Researcher: The target is a 4Fe-4S ferredoxin iron-sulfur binding domain-containing protein from Thermodesulfobium.

Target sequence: MRLKINPKKCIGCQKCMDACKEINNSPESRIFISKNESTESFKITYCTMCGICEKVCPVKAIDRRKGVIDINPDACVGCKTCYYMCPFGAIEMISRQSTHYVKIIAQKCNLCEKNNFVAACAQACPTEAIVQAAAISTE

Starting minibinder: QIEFFEKFFKVNPETYKKKEPLIEEYRELRKNGMSKEEFEKYIKFVDENADYFIEVGKKIIKQ

Modelled complex:
């Protein structure tokens, strides 16, 4: 279910980001490609589903279900603890419009839950820099 | 690196607001790589101190 990343295969095409935006009907991707200009190499920023964000959320807005860590946007209060604590920088703070104010909430990859956990970024990657792997073991 | 988290998150919420730009810089630097050993140490540190980080978050909410 989770992603396997080989950045050495990345060509910087950003099709993964476009696919992520489209499947989520969102202007903001949850996976990111950046280029190191000095080495001409690419970095892929993504959620490994490690669960650190769940462990530190003070309002329990973050849960694990079927091996996927997901943030409930209705429960999130915008404290930024998960954003700062993520070891990979894979959580972003985004604006969410409300009737009375702009609400800032955390957003992260949920392995395309609404696409039956079929990762659009992996399907879009032409070089297998991003692939979706089955569970590592039955343990 | 773990020392940075200990020093930073043990300050009161008001001091935390003053330090936020430095936290942003540290977060960006961390994206550049964390060795397997560093990552395992970080997970252990979070597991051993989860209640503390939860309490820091609660104090931030009450600001």
């Amino acid at each position: 279910m989770r992603l396997k990343i080989n950045p050495k295969k990345c060509i910087g095409c950003q099709k993964c980001m476009d696919a992520c935006k489209e499947i989520n009907n969102s202007p903001e991707s949850r996976i990111f490609i950046s280029k190191n200009e000095s080495t001409e190499s690419f970095k892929i920023t993504y959620c490994t589903m490690c669960g650190i964000c769940e462990k530190v959320c003070p309002v329990k807005a973050i849960d694990r279900r079927k091996g996927v860590i997901d943030i409930n946007p209705d429960a999130c209060v915008g404290c930024k603890t998960c954003y700062y604590m993520c070891p990979f920088g894979a959580i972003e703070m985004i604006s969410r419009q409300s009737t009375h104010y702009v609400k800032i909430i955390a957003q992260k990859c949920n392995l395309c839950e609404k696409n039956n956990f079929v990762a659009a970024c992996a399907q879009a990657c032409p070089t297998e820099a991003i692939v979706q792997a089955a569970a590592i073991s039955t343990e | 690196q773990i020392e940075f988290f200990e020093k930073f998150f043990k300050v009161n919420p008001e001091t935390y607001k003053k330090k936020e730009p430095l936290i942003e810089e540290y977060r960006e630097l961390r994206k550049n790589g964390m060795s397997k050993e560093e990552f395992e140490k970080y997970i252990k540190f979070v597991d051993e101190n989860a209640d503390y980080f939860i309490e820091v978050g609660k104090k931030i909410i009450k600001q």

Modeller: All structures and changes in binding discussed here are computed, and none is confirmed by measurement.

Researcher: What does Glu20Lys/Arg30Gln/Ala50Asp/Phe53Trp do to the binder?

Modeller: In helix 2, Glu20 forms a salt bridge with target Lys80 and a hydrogen bond with Tyr84, while Arg30 bonds to the target backbone at Tyr84 and Cys86. In helix 3, Ala50 grazes target Lys55, and Phe53 rests on target Val56 and Met85. Predicted binding is much weaker, with no reliable pose. Charge reversal beside Lys80 or crowding by tryptophan may contribute, but the four effects cannot be separated. The starting design remains the running best.

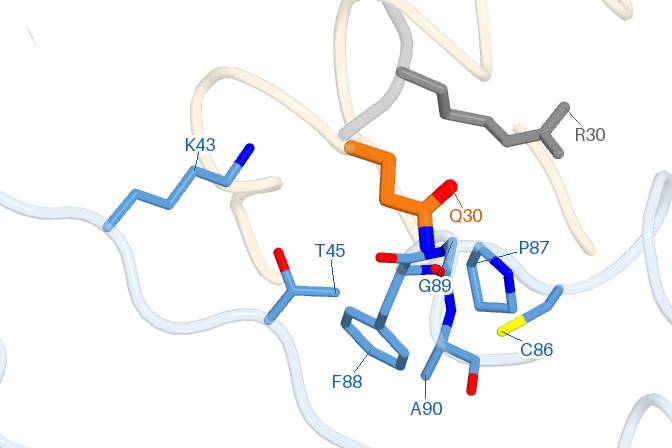
Arg30Gln overlaid on the earlier pose near target Cys86, Pro87 and Phe88, with the old side chain gray, the new one orange and target residues blue. Dashes in these pictures mark polar contacts in a single prediction; the text follows the consensus of the predictions, so the two can differ.

Researcher: And Glu24Asp/Lys31Asp, both in helix 2?

Modeller: Glu24 hydrogen-bonds to target Tyr83 and lies against Tyr84. Lys31 pairs with target Glu92, and its backbone bonds to target Lys43. The pair is predicted to be deleterious, and the binder's placement becomes uncertain. Aspartate may be too short at 24, and at 31 it could repel Glu92.

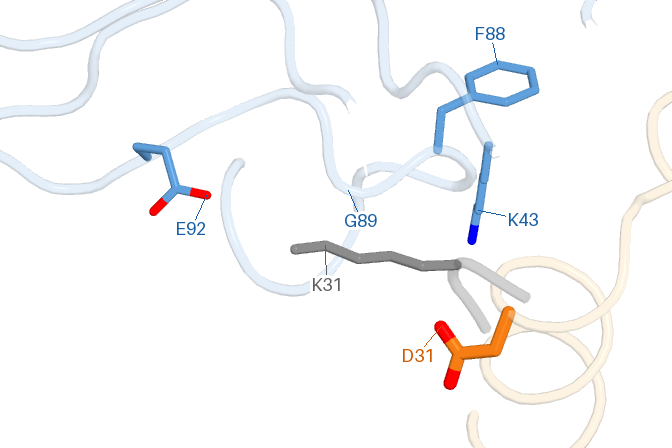
Lys31Asp with target Lys43, Gly89 and Glu92.

Researcher: What about Tyr16Asn/Phe53Gln?

Modeller: Tyr16, in helix 2, leans on target Tyr84, and Phe53 covers target Val56 and Met85. This variant is a poorer predicted binder, without a dependable pose. Both rings give way to polar amides, which probably cover those surfaces less well.

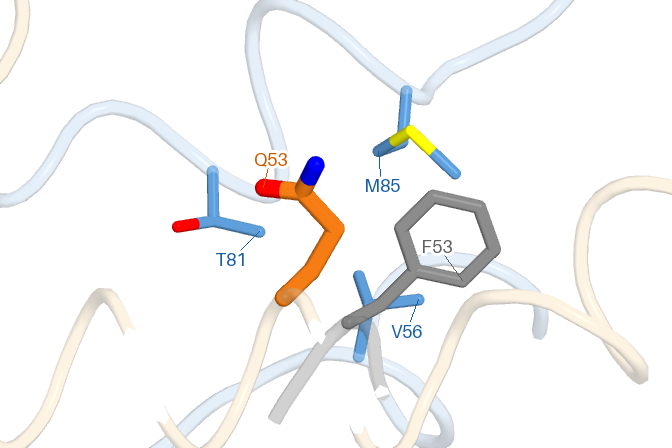
Phe53Gln with target Val56, Thr81 and Met85.

Researcher: How does Ile54Ser fare alone?

Modeller: Ile54, in helix 3, sits against target Val56 and Pro58. The mutation is computed to be unfavorable, and no clear pose emerges. Serine is small and polar, so it likely leaves this nonpolar patch uncovered.

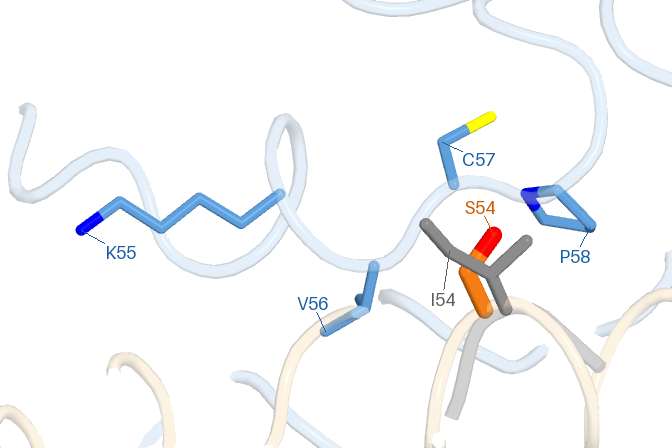
Ile54Ser with target Val56 and Pro58.

Researcher: What happens with Phe5Tyr/Arg30Gly/Lys36Glu/Ile43Leu?

Modeller: Phe5, in helix 1, touches target Met85, and Arg30 has its bonds to the target backbone plus contact with Pro87. In helix 3, Lys36 makes no lasting contact, and Ile43 meets target Ile52. The predicted effect is positive, making this the running best.

Tyr5 now lies against target Tyr84, Leu43 reaches target Lys55, and Gly30 only brushes target Lys43 and Pro87. Binder Phe39 gains target Ile52, while binder Tyr16 and Glu20 lose their contact with Tyr84, and the Lys80 salt bridge disappears. The helices may settle into a better fit. No one mutation can be credited, but the Arg30 bonds and that salt bridge appear dispensable here.

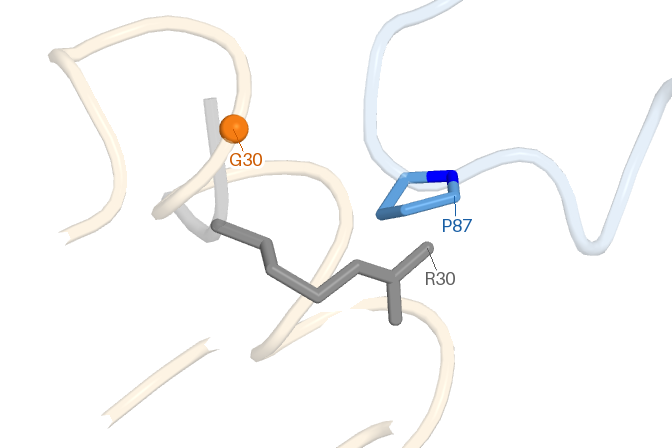
Arg30Gly beside target Pro87, with the old binder overlaid on the new pose.

Researcher: What follows from Tyr42Glu/Gly57Arg in helix 3?

Modeller: Tyr42 contacts target Ile52 and Pro87 and hydrogen-bonds to the backbone of Met85. Gly57 just skims target Pro58, Cys79 and Thr81. The pair is predicted to be strongly deleterious, leaving no trustworthy pose. Glutamate puts charge where a ring covered nonpolar atoms, and arginine may not fit the space over glycine.

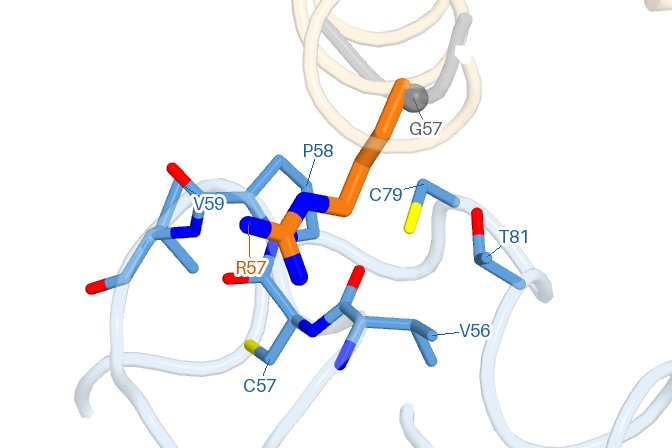
Gly57Arg overlaid on the earlier pose near target Pro58, Cys79 and Thr81.

Researcher: And Arg27Met/Tyr42Gln/Ala50Met/Ile54Ala?

Modeller: Arg27, in helix 2, currently rests on target Tyr84. Tyr42 spans target Ile52, Met85 and Pro87, Ala50 is near target Lys55, and Ile54 covers target Val56 and Pro58. This is a far poorer predicted binder, with its position unresolved. Shrinking Ile54 echoes the serine result, though any of the other mutations could add to the loss.

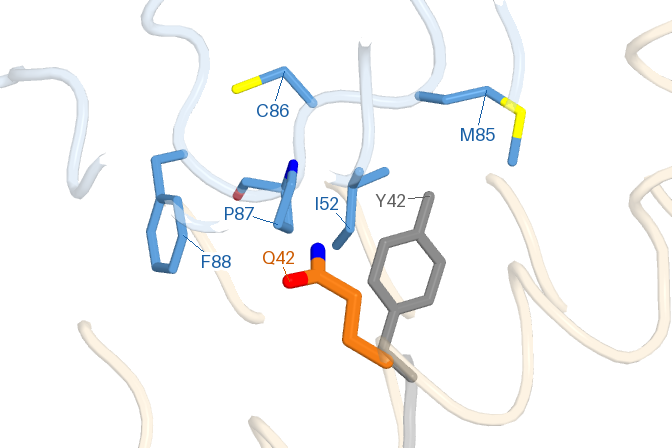
Tyr42Gln overlaid on the earlier pose near target Ile52, Met85 and Pro87.

Researcher: How about Tyr42Ile/Ile60Ala?

Modeller: Tyr42 has those same contacts, and Ile60, late in helix 3, touches target Cys79. The combination is computed to be highly unfavorable and yields no settled pose. Isoleucine is nonpolar but lacks tyrosine's reach and hydroxyl, while alanine may fall short of Cys79. Either could be responsible.

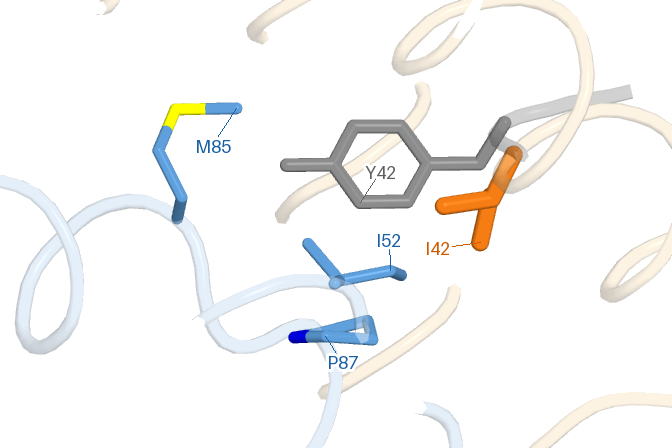
Tyr42Ile with target Ile52, Met85 and Pro87.

Researcher: What does Phe39Leu do by itself?

Modeller: Phe39, in helix 3, contacts target Cys50, Ile52 and Phe88. Predicted binding is stronger, and the variant becomes the running best. Leu39 keeps Cys50 and Phe88 but gives up Ile52, and binder Met34, in the nearby loop, gains Phe88. The smaller nonpolar side chain may let this end of the binder nestle closer.

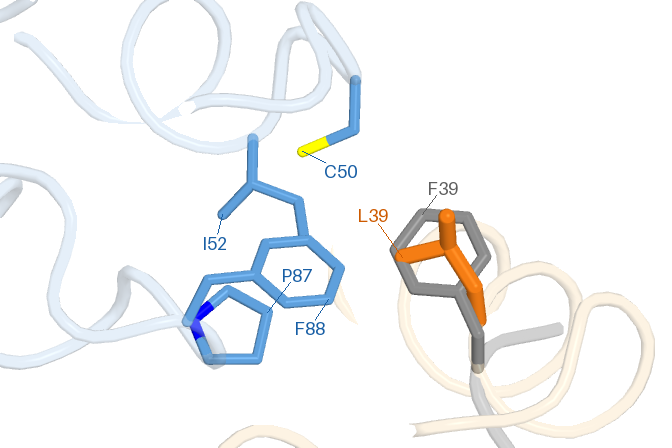
Phe39Leu with target Cys50, Ile52 and Phe88.

Researcher: And Pro21Glu?

Modeller: Pro21 is in helix 2 and has no consistent contact with the target. The predicted effect is strongly negative, and the pose is no longer well defined. The contacts do not explain this.

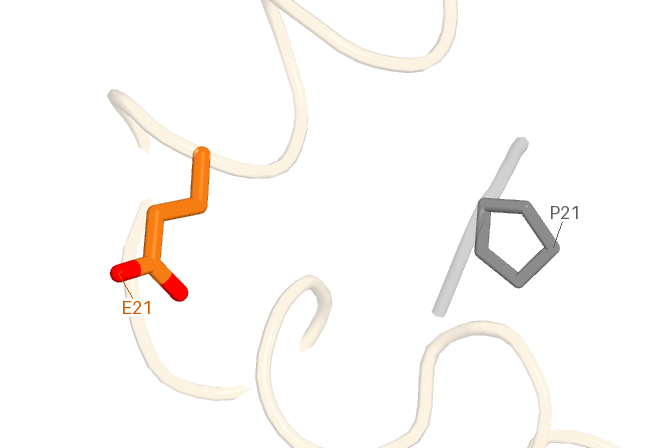
Pro21Glu overlaid on the earlier pose, with no target residue close enough to draw.

Researcher: What comes of Phe8Tyr/Leu39Glu/Ile54Lys?

Modeller: Phe8, in helix 1, has no regular target contact. Leu39 meets target Cys50 and Phe88, and Ile54 meets target Val56 and Pro58. The variant is a poorer predicted binder. Tyr8 stays off the interface, Glu39 and Lys54 keep their predecessors' contacts, and Glu39 adds a hydrogen bond to target Thr48. That bond may not repay the cost of moving charged groups away from water onto nonpolar patches.

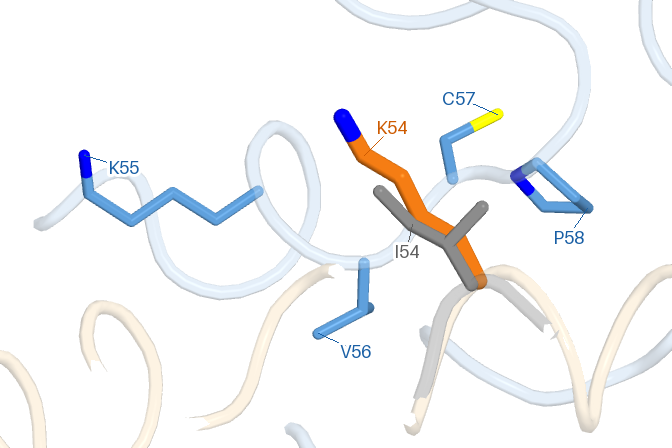
Ile54Lys with target Val56 and Pro58.

Researcher: What about Pro13Lys/Gly30Gln/Val46Ala?

Modeller: Pro13 lies in a loop with no stable target contact. Gly30 grazes target Pro87 and Phe88, and Val46, in helix 3, presses on target Ile52 and Lys55. These mutations are predicted to be severely deleterious, with no credible pose. Glutamine might crowd the target loop and alanine might leave a gap, but their shares are unknown.

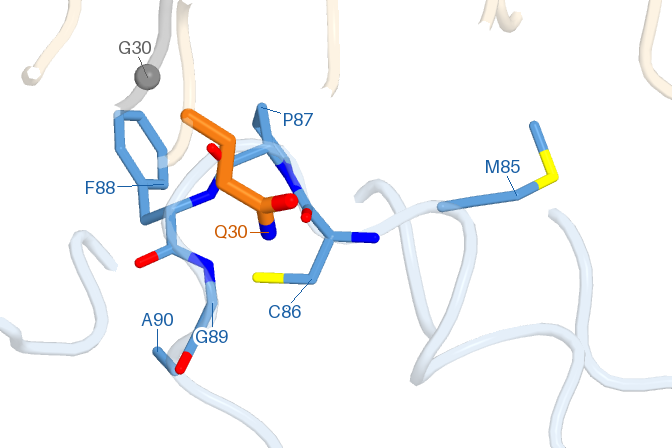
Gly30Gln overlaid on the earlier pose near target Pro87 and Phe88.

Researcher: How does Tyr16Phe/Phe53Trp compare?

Modeller: Tyr16 no longer holds a target contact, while Phe53 still covers target Val56 and Met85. Predicted binding is weaker. Phe16 stays clear, Trp53 touches the same two residues, and binder Glu24 gains a hydrogen bond to target Tyr84. The contacts give no obvious cause, though the bulkier ring may fit less well.

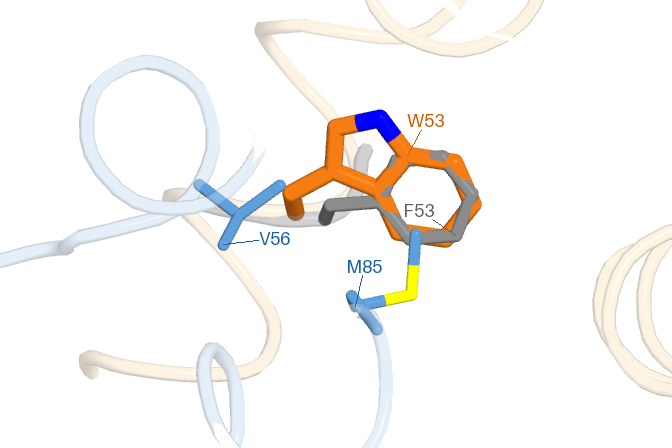
Phe53Trp with target Val56 and Met85.

Researcher: And Val46Ala on its own?

Modeller: Val46 sits against target Ile52 and Lys55. Its replacement is computed to be unfavorable. Ala46 hardly reaches either residue, although binder Tyr42 gains contact with target Met85. Valine's two methyl groups probably fill space that alanine leaves empty.

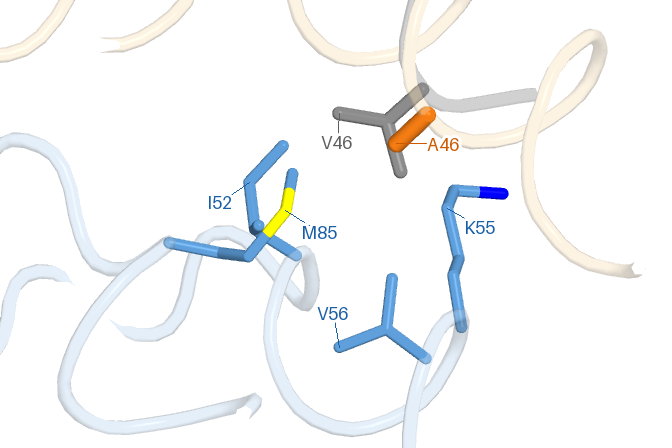
Val46Ala with target Ile52 and Lys55.

Researcher: What does Tyr42Lys/Phe53Tyr give?

Modeller: Tyr42 lies on target Ile52 and Pro87 and bonds to the Met85 backbone, and Phe53 lies on target Val56 and Met85. The predicted effect is negative and large, and the binder cannot be placed reliably. Both mutations add polarity over largely nonpolar surface, which may be costly.

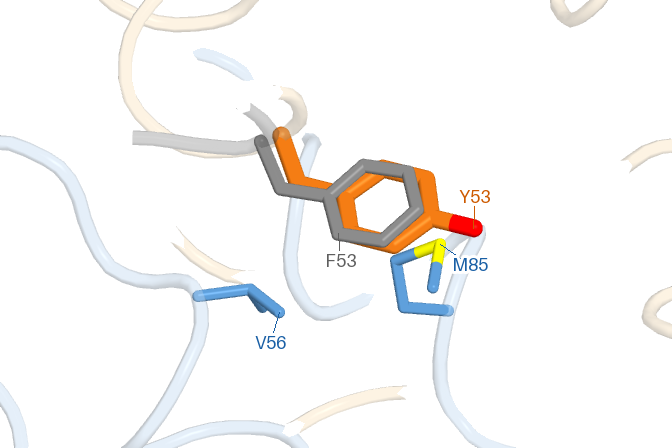
Phe53Tyr with target Val56 and Met85.

Researcher: And Leu39Gly/Tyr42Asn/Val46Ile?

Modeller: These line one face of helix 3, with Leu39 on target Cys50 and Phe88, Tyr42 on target Ile52, Met85 and Pro87, and Val46 on target Ile52 and Lys55. Predicted binding is far weaker, and no firm pose remains. Glycine and asparagine likely remove too much nonpolar surface, so this says little about isoleucine at 46.

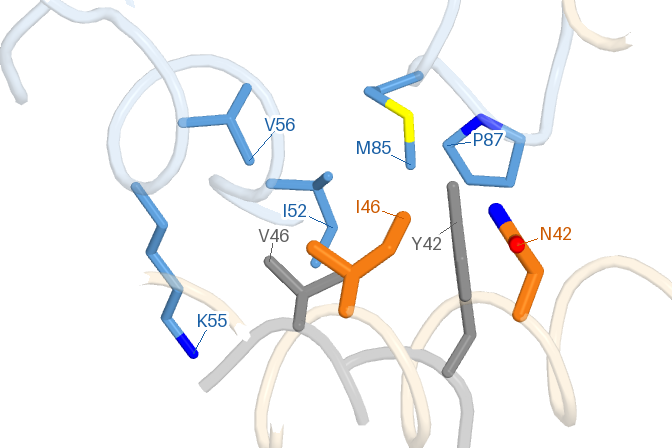
Val46Ile and Tyr42Asn with target Ile52, Lys55, Met85 and Pro87.

Researcher: What happens with Thr15Ser/Glu20Leu/Pro21Glu?

Modeller: All three are in helix 2, and none has a persistent target contact in the running best. Together they are predicted to be beneficial and are carried forward. Leu20 lies against target Tyr84, binder Glu24 gains a hydrogen bond to that tyrosine, and Ser15 and Glu21 stay off the interface. Leucine against an aromatic ring is a plausible gain, though it is not isolated. Pro21Glu alone was strongly unfavorable, so its effect seems to depend on its neighbors.

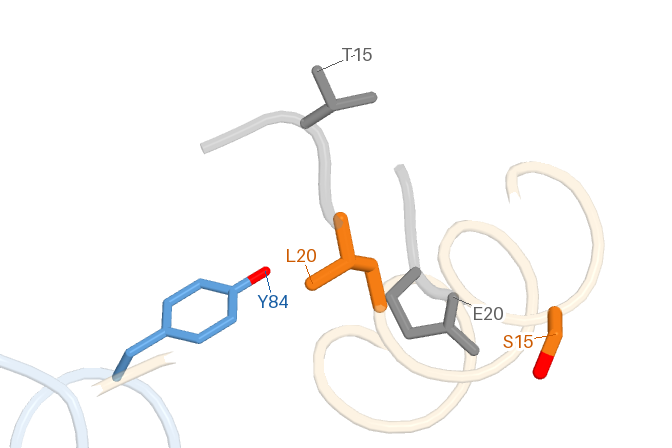
Glu20Leu and Thr15Ser with target Tyr84.

Researcher: And Phe8Met/Lys31Tyr?

Modeller: Phe8 has no sustained target contact, and Lys31 offers only its backbone hydrogen bond to target Lys43. This is a better predicted binder and becomes the running best. Tyr31 keeps the bond and also lies against Lys43, where a ring could suit lysine's hydrocarbon stem better than another positive charge. Met8 stays off the target, but binder Gln1 gains target Tyr84, and binder Phe4 gains target Thr81 and Met85. Helix 1 may have shifted, so either mutation could matter.

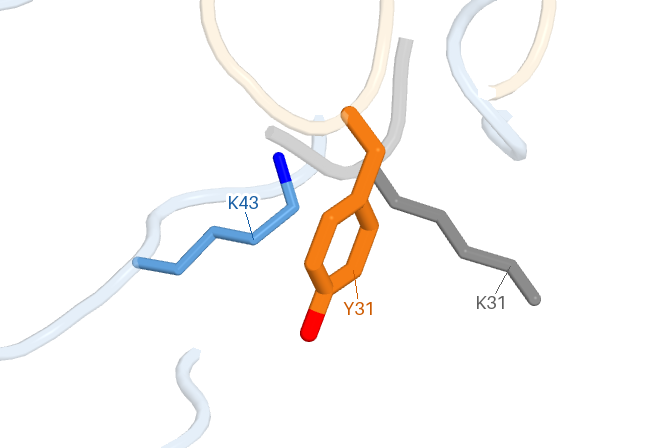
Lys31Tyr with target Lys43.

Researcher: Which design is best overall?

Modeller: That last variant, which is a far better predicted binder than the start and has a confidently modelled interface. It carries Phe5Tyr/Phe8Met/Thr15Ser/Glu20Leu/Pro21Glu/Arg30Gly/Lys31Tyr/Lys36Glu/Phe39Leu/Ile43Leu.

Final sequence: QIEFYEKMFKVNPESYKKKLELIEEYRELGYNGMSEEELEKYLKFVDENADYFIEVGKKIIKQ

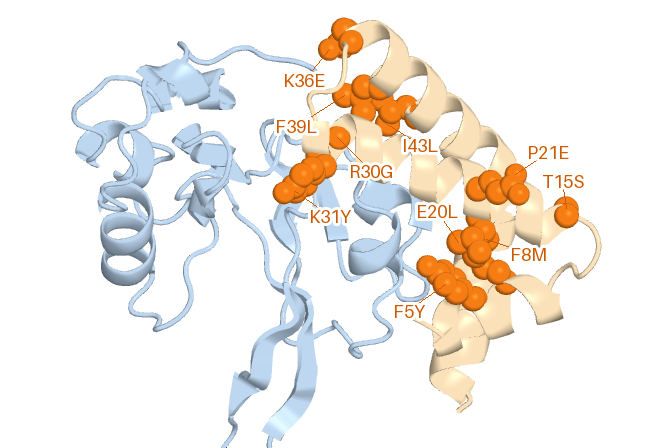
The final complex, with the target pale blue, the binder pale orange and side chains that differ from the start as orange spheres.

Researcher: So what does this target want from a binder?

Modeller: The predictions favor a mostly nonpolar face on helix 3. Single mutations give the clearest evidence: leucine over phenylalanine at 39, against target Cys50 and Phe88; valine over alanine at 46, against target Ile52 and Lys55; and isoleucine over serine at 54, against target Val56 and Pro58. They also favor keeping Tyr42, whose ring and hydroxyl suit target Ile52, Pro87 and the Met85 backbone, and Phe53, over target Val56 and Met85. Every variant altering either does worse, though always with other mutations present.

Around these, binder Leu43 meets target Ile52, binder Ile60 and Ile61 cover target Cys79, Pro58 and Val77, and binder Asp47 pairs with target Lys55. From the other helices, Phe4 and Ile23 reach target Met85, Arg27 bonds to the target backbone at Tyr83, Tyr84 and Cys86, and Tyr31 lies along target Lys43. Leu20's contact with target Tyr84 does not persist in the final model.

The predictions argue against shrinking Val46 or Ile54 and, less directly, against charged or polar replacements at 39, 42, 53 and 54, or enlarging the glycines at 30 and 57. They favor well-fitted nonpolar side chains along this face over extra bulk or an added hydrogen bond.